Client: My target is an alphaproteobacterial TetR-like C-terminal domain-containing protein: MRNDAFLRAATSPNFAPRTNGPLRTDLTWMMGKLRTALNETAWGQIAPQVVAAAATDDQARAVIEGFMKDRIAGMEEVFAAARDRGELRDDAPVRQLIEMAIAVPYFRRLIAGLPLDQEWLRNHVDLICRLATTPSERD

My starting minibinder is: SISVREVAEEILEEAEEYGISKEDYLEVFREEFEAFRAEKEEIEKEEDEEIRRRKLNLRIIIKMGRALLKVKERKRAA

Modelled complex:
């Protein structure tokens, strides 16, 4: 059953954002789910039409905004857990990083017609992680 | 051509990921479906068969999305 396959692909917890850590692993998981949703689902195929309708249809706009808010909330949990584990630099701009993490895949898929392959996704996660953590001693 | 049934299956899968049963989702969706039925009559006045079909499919999918957001919000509040 396809439903079981999606649940098995999700680690623990099965129906919530992955927050077990480390941040890179959790982000890789979340961005992989987003990539699959945009590339391999009926929802991903209809999404451009819903976005276009949102310009003049309040219900379509509410759906798009609600889904984005939901995705942002899930990512906030991922980053909050990473902060609790001490993985984030003190001044990490978490909300902006979350927005970058979500927005760029949507831009590529829905607007630019650019691919969301696994190499791009790995580099995307790597960039977000480098901005979120303390890899450098330079001031 | 987008499959309404496939979107519905995907919606139910996401609900399950959040611990929301099919029955709980469908209870909320029932209200959205009533609104869809009223809007369907106006869309069916569209003379072009392909445009009419696309409008109907898009409208019901929007209702499915609204119901999912509502039931997830209820779950979070509980």

How does it sit?

Consultant: The structures and binding changes here are all computed, with none confirmed by measurement. Binder helix 3 lays Leu58, Ile61, Ile62, Leu68 and Leu69 across a largely nonpolar target surface that includes Trp43, Ile46, Ala60, Val63 and Phe67. Binder helix 1 lies against target Thr41, Ala42 and Phe15.

Client: If R59L+I61T goes in, is the complex more or less stable?

Consultant: Less stable, by prediction. Binder Leu59 cannot keep arginine's salt bridge to target Asp57 or hydrogen bond to target Gln59. Binder Thr61 still meets target Trp43 and Ile46, but offers less nonpolar surface. Either change could be responsible.

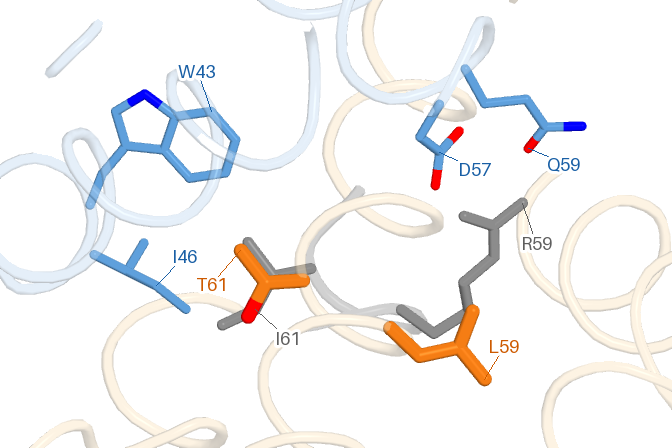
R59L+I61T near target Trp43, Ile46, Asp57 and Gln59, with old side chains gray, new ones orange and target residues blue. Only one of the repeated predictions is pictured each time, with dashes for its possible hydrogen bonds; some don't hold up in repeat predictions, and the text doesn't count them.

Client: What happens to binding with R59M+I61N?

Consultant: Predicted binding gets far weaker, and the mutant cannot be placed reliably. Methionine cannot pair with target Asp57, and asparagine probably suits the greasy target Trp43 and Ile46 poorly.

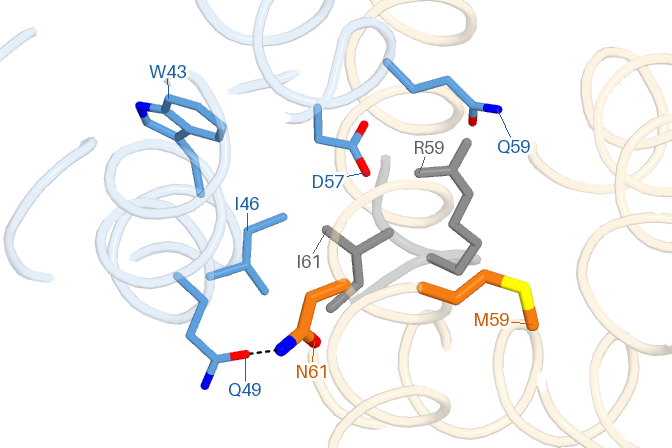
R59M+I61N near target Trp43, Ile46, Asp57 and Gln59.

Client: Is it a worse binder than the parent after S3N+E13I+Y18E+R59L?

Consultant: Yes, far worse in the model, with no dependable pose. The binder again gives up Arg59, and its new Glu18 might repel target Asp70, but four simultaneous mutations obscure the cause.

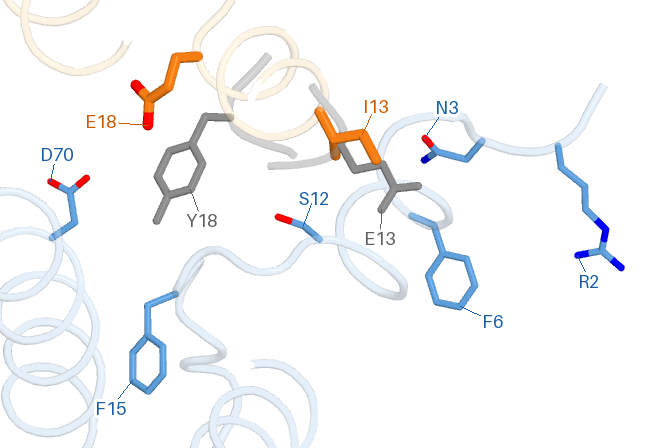
E13I+Y18E near target Asn3, Phe15 and Asp70.

Client: Would E10Q+R66I make the complex more or less stable?

Consultant: About equally stable, as computed, so the parent stays. Binder Gln10 loses glutamate's hydrogen bonds to the backbone of target Ala42 and Trp43, while binder Ile66 rests on target Gln59 and Val63 as arginine does. New helix 1 contacts with target Ser12, Asn14 and Trp43 may compensate.

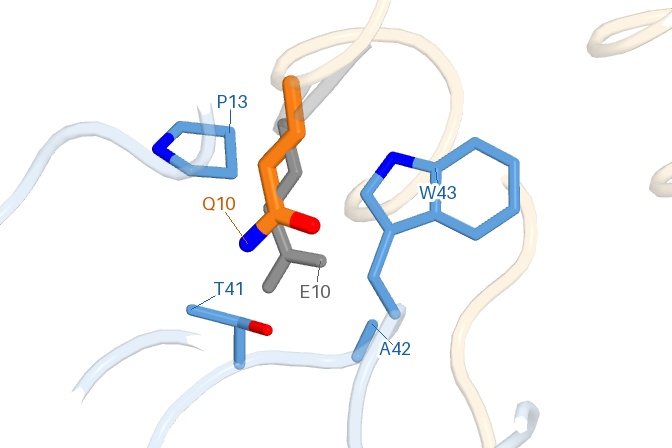
E10Q near target Pro13, Thr41, Ala42 and Trp43.

Client: What does I2A+Y18R+L58V+R66E do to binding?

Consultant: It is predicted to weaken sharply, leaving the placement uncertain. In the parent, Ile2 and Leu58 both cover target Ile46, so shortening them may expose that patch. The charge changes could also contribute.

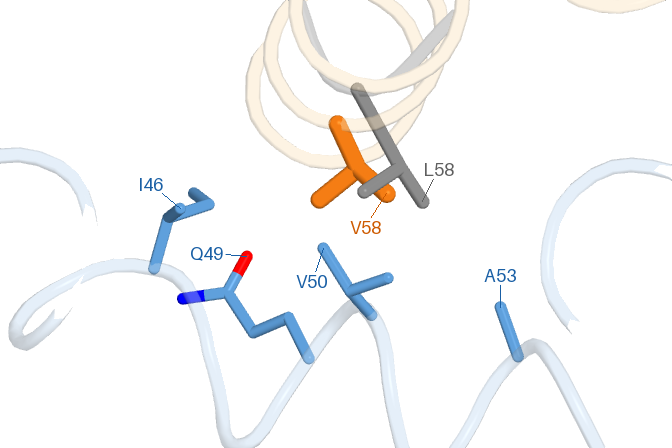
L58V near target Ile46, Gln49, Val50 and Ala53.

Client: Does I2K+I62N bind worse than the parent?

Consultant: Yes, much worse by prediction, and no trustworthy pose emerges. Binder Ile2 touches target Ile46, and binder Ile62 sits against target Gln59 and Ala60. Charged or polar replacements are probably costly to bury there.

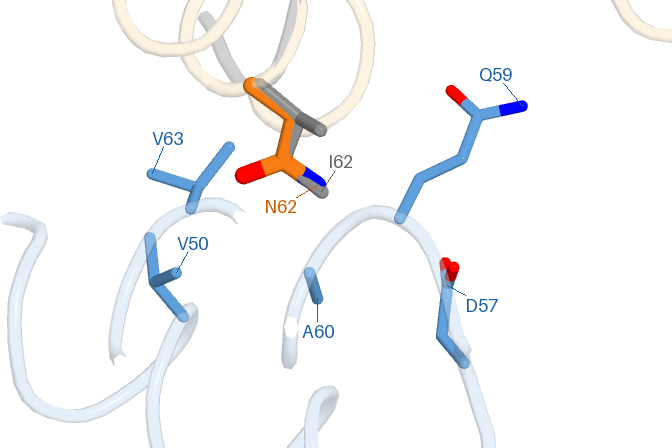
I62N, overlaid on the parent's pose, near target Gln59, Ala60 and Val63.

Client: With I2V+E10Q+E16Q+R59D, is the complex more or less stable?

Consultant: Far less stable in the model, with its geometry unresolved. One plausible cause is binder Asp59, which would put a negative charge where arginine pairs with target Asp57.

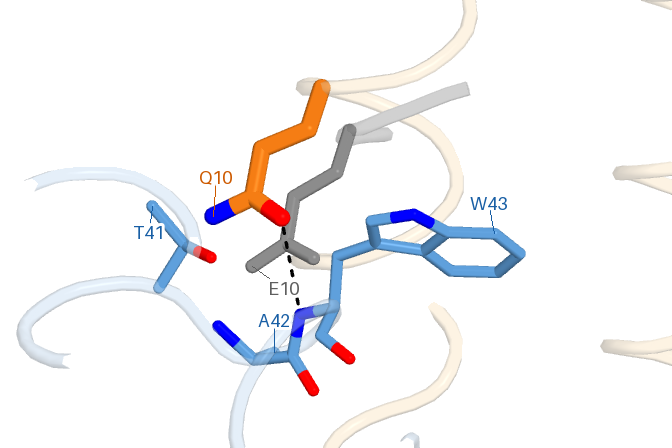
E10Q near target Thr41, Ala42 and Trp43.

Client: What happens if we go with I2L+L58M+R59F+L69A?

Consultant: Expected binding falls steeply, and the pose is in doubt. Besides removing binder Arg59, this trims binder Leu69 to a methyl group, probably too small to cover target Val63, Gly66 and Phe67.

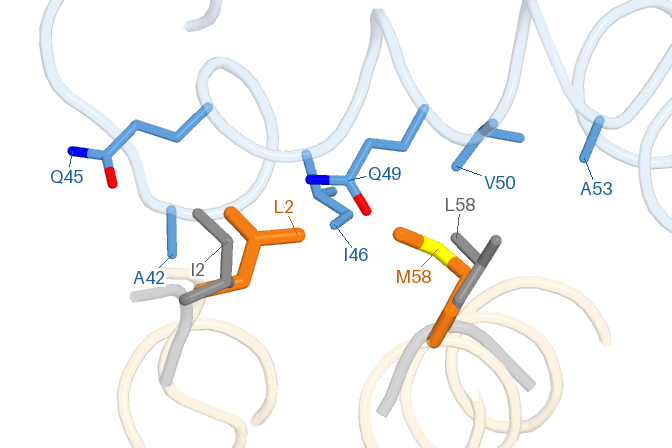
I2L+L58M, overlaid on the parent's pose, near target Gln45, Ile46 and Gln49.

Client: Is binding worse after E6D+E10K+E14A+R59L?

Consultant: Yes, far worse as computed, with no reliable arrangement. Binder Lys10 cannot accept the hydrogen bonds that glutamate takes from the target backbone, and the partners of target Arg71 and Asp57 are gone. Their separate effects are unknown.

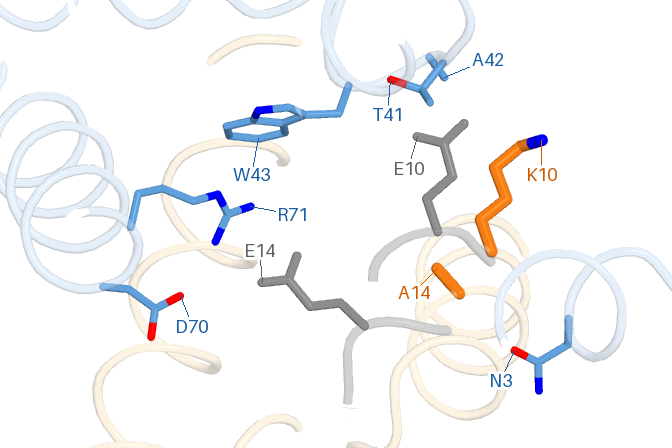
E10K+E14A, overlaid on the parent's pose, near target Ala42, Trp43, Asp70 and Arg71.

Client: If E39R+L68Q goes in, does stability rise or fall?

Consultant: Predicted stability falls a long way, and the docking is uncertain. The parent's Leu68 leans on target Phe67, while its Glu39 only grazes target Gln59. Polar glutamine may suit that ring poorly, though the charge reversal could matter too.

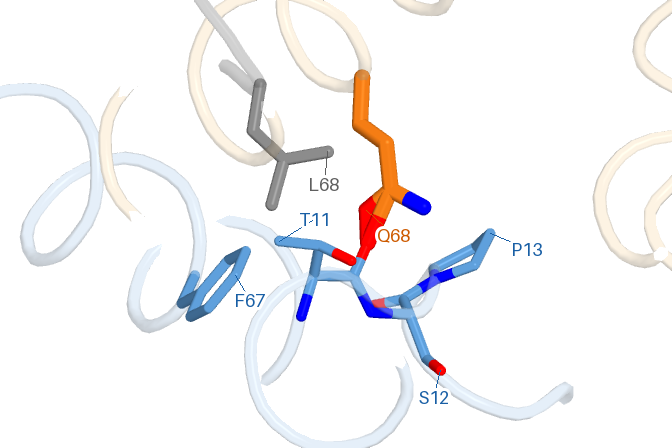
L68Q near target Pro13 and Phe67.

Client: How does binding respond to G19I+I62L?

Consultant: It gets far weaker in the model, with no convincing pose. Leucine may fit target Gln59 and Ala60 less well than isoleucine. Alternatively, binder Gly19, which has no lasting target contact, may allow a loop conformation that isoleucine resists.

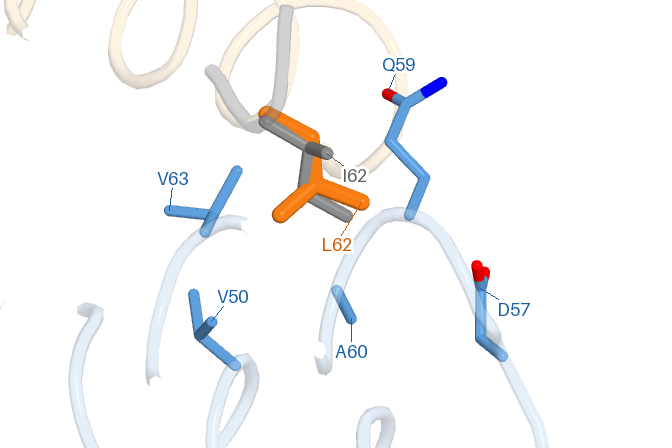
I62L near target Gln59, Ala60 and Val63.

Client: Is I2V+E14F+G65Y+L69F worse than the parent, still our starting design?

Consultant: No, it is predicted to bind better and becomes the parent. Binder Gly65 hardly reaches the target, whereas tyrosine lies against target Trp43, Val63 and Phe67. Binder Phe69 keeps leucine's partners, and binder Val2 meets target Ala42, Gln45 and Ile46. Binder Phe14 contacts target Phe15, giving up a salt bridge to target Arg71 but removing a like charge beside target Asp70.

The pose shifts: binder Tyr18 gains a hydrogen bond to that aspartate, while binder Val7 and Arg66 lose some packing. Fuller aromatic coverage probably helps, though no mutation can be credited alone.

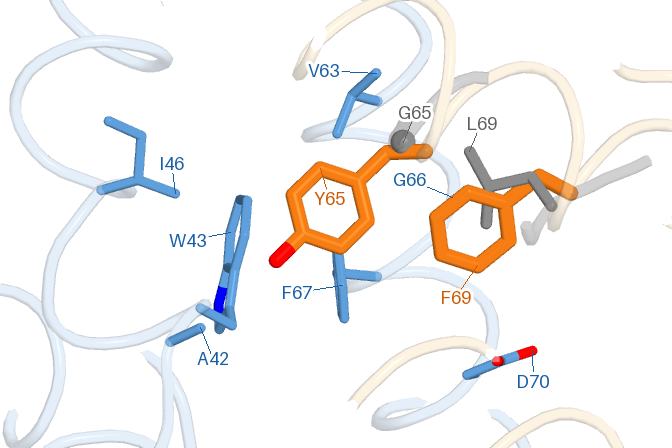
G65Y+L69F near target Trp43, Val63, Gly66 and Phe67.

Client: Would adding E17D+E39Q make the complex more or less stable?

Consultant: More stable, by prediction, so both carry forward. The shorter binder Asp17 trades contact with target Phe15 for a hydrogen bond to target Asn14. Binder Phe14 also bonds to that asparagine through its backbone and settles against target Phe67 and Asp70. These gains may outweigh the hydrogen bonds to target Gln59 lost at binder positions 39 and 66.

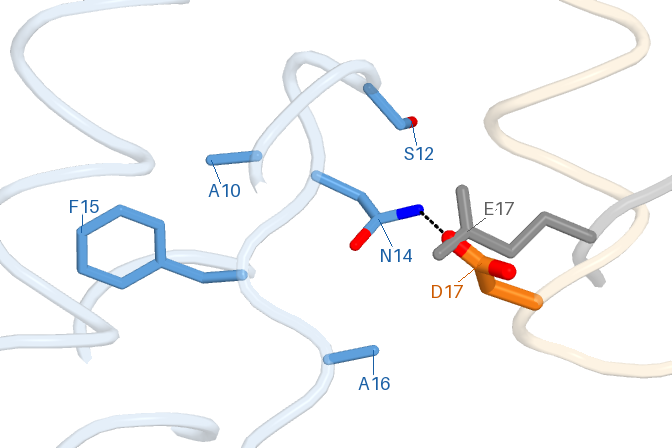
E17D near target Ser12, Asn14 and Phe15.

Client: What happens to binding with Y18M+F69M?

Consultant: Modelled binding gets weaker, so the parent stays. Binder Tyr18 hydrogen-bonds to target Asp70 and the backbone of target Ala16, whereas methionine holds no steady contact. Binder Met69 still reaches target Val63 and Phe67, but the pose moves and binder Phe14 leaves target Asn14 and Phe67. Losing the tyrosine's anchoring is a plausible cause.

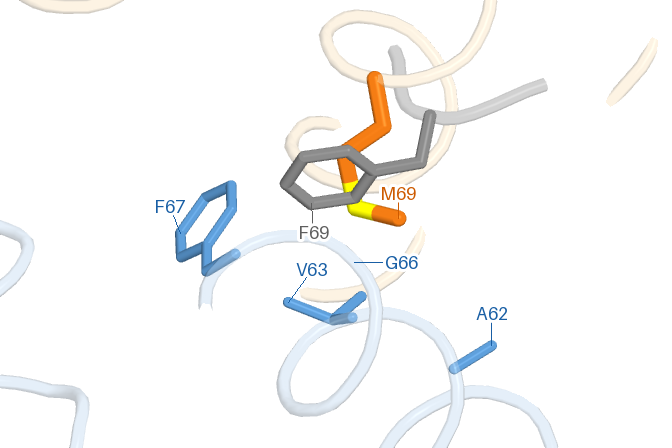
F69M near target Ala62, Val63, Gly66 and Phe67.

Client: Is it a worse binder after R30K+A35E?

Consultant: No, it is expected to bind better, and this mutant becomes the parent. Both positions lie in binder helix 2. Glu35 reaches target Gln59 with a hydrogen bond that alanine's side chain cannot make. That is the likelier contributor, since neither arginine nor lysine at position 30 engages the target.

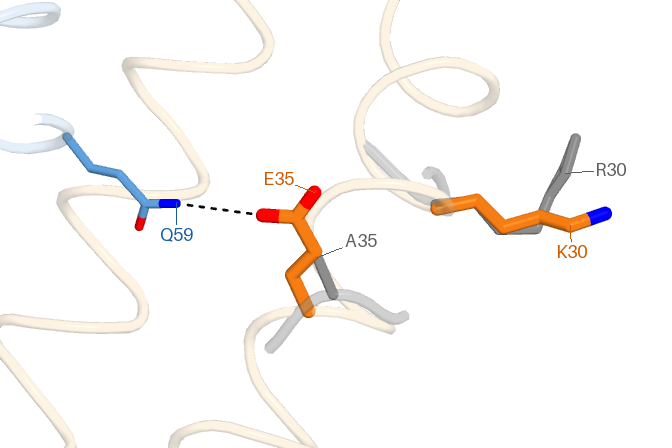
R30K+A35E with target Gln59.

Client: With E31G+R37L, is the complex more or less stable?

Consultant: Less stable, as computed, so neither is kept. These binder positions have no steady target contact before or after, so direct contacts don't explain it. Glycine may loosen helix 2. Elsewhere, binder Phe14 and Tyr18 lose hydrogen bonds to target Asn14 and Ala16, respectively.

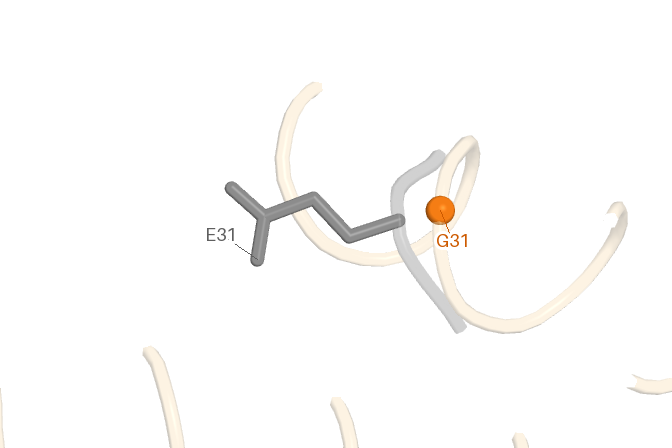
E31G, with no target residue close enough to draw.

Client: Which design is best overall?

Consultant: The one carrying I2V+E14F+E17D+R30K+A35E+E39Q+G65Y+L69F, predicted to bind far better than the start, with a confidently modelled interface: SVSVREVAEEILEFAEDYGISKEDYLEVFKEEFEEFRAQKEEIEKEEDEEIRRRKLNLRIIIKMYRALFKVKERKRAA

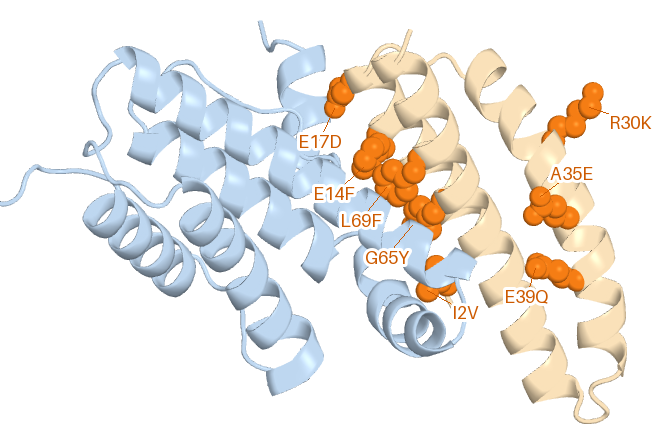
The final complex, with the target pale blue, the binder pale orange and side chains that differ from the start as orange spheres.

Client: What does this target want from a binder?

Consultant: The predictions favor a nonpolar core, with binder Val2, Leu58 and Ile61 over target Ile46, binder Ile62 against target Ala60, and aromatic binder residues at 14, 65 and 69 around target Phe67.

Around it they favor matched polar groups. Binder Arg59 pairs with target Asp57, binder Asp17 and Tyr18 hold the target's loop at Asn14 and Ala16, and binder Glu35 reaches target Gln59.

They disfavor mutants that replace binder Arg59 or Tyr18, put polar residues at 61, 62 or 68, shrink the core side chains or introduce glycine into helix 2. Because the mutations all come in groups, each single-position preference remains an inference.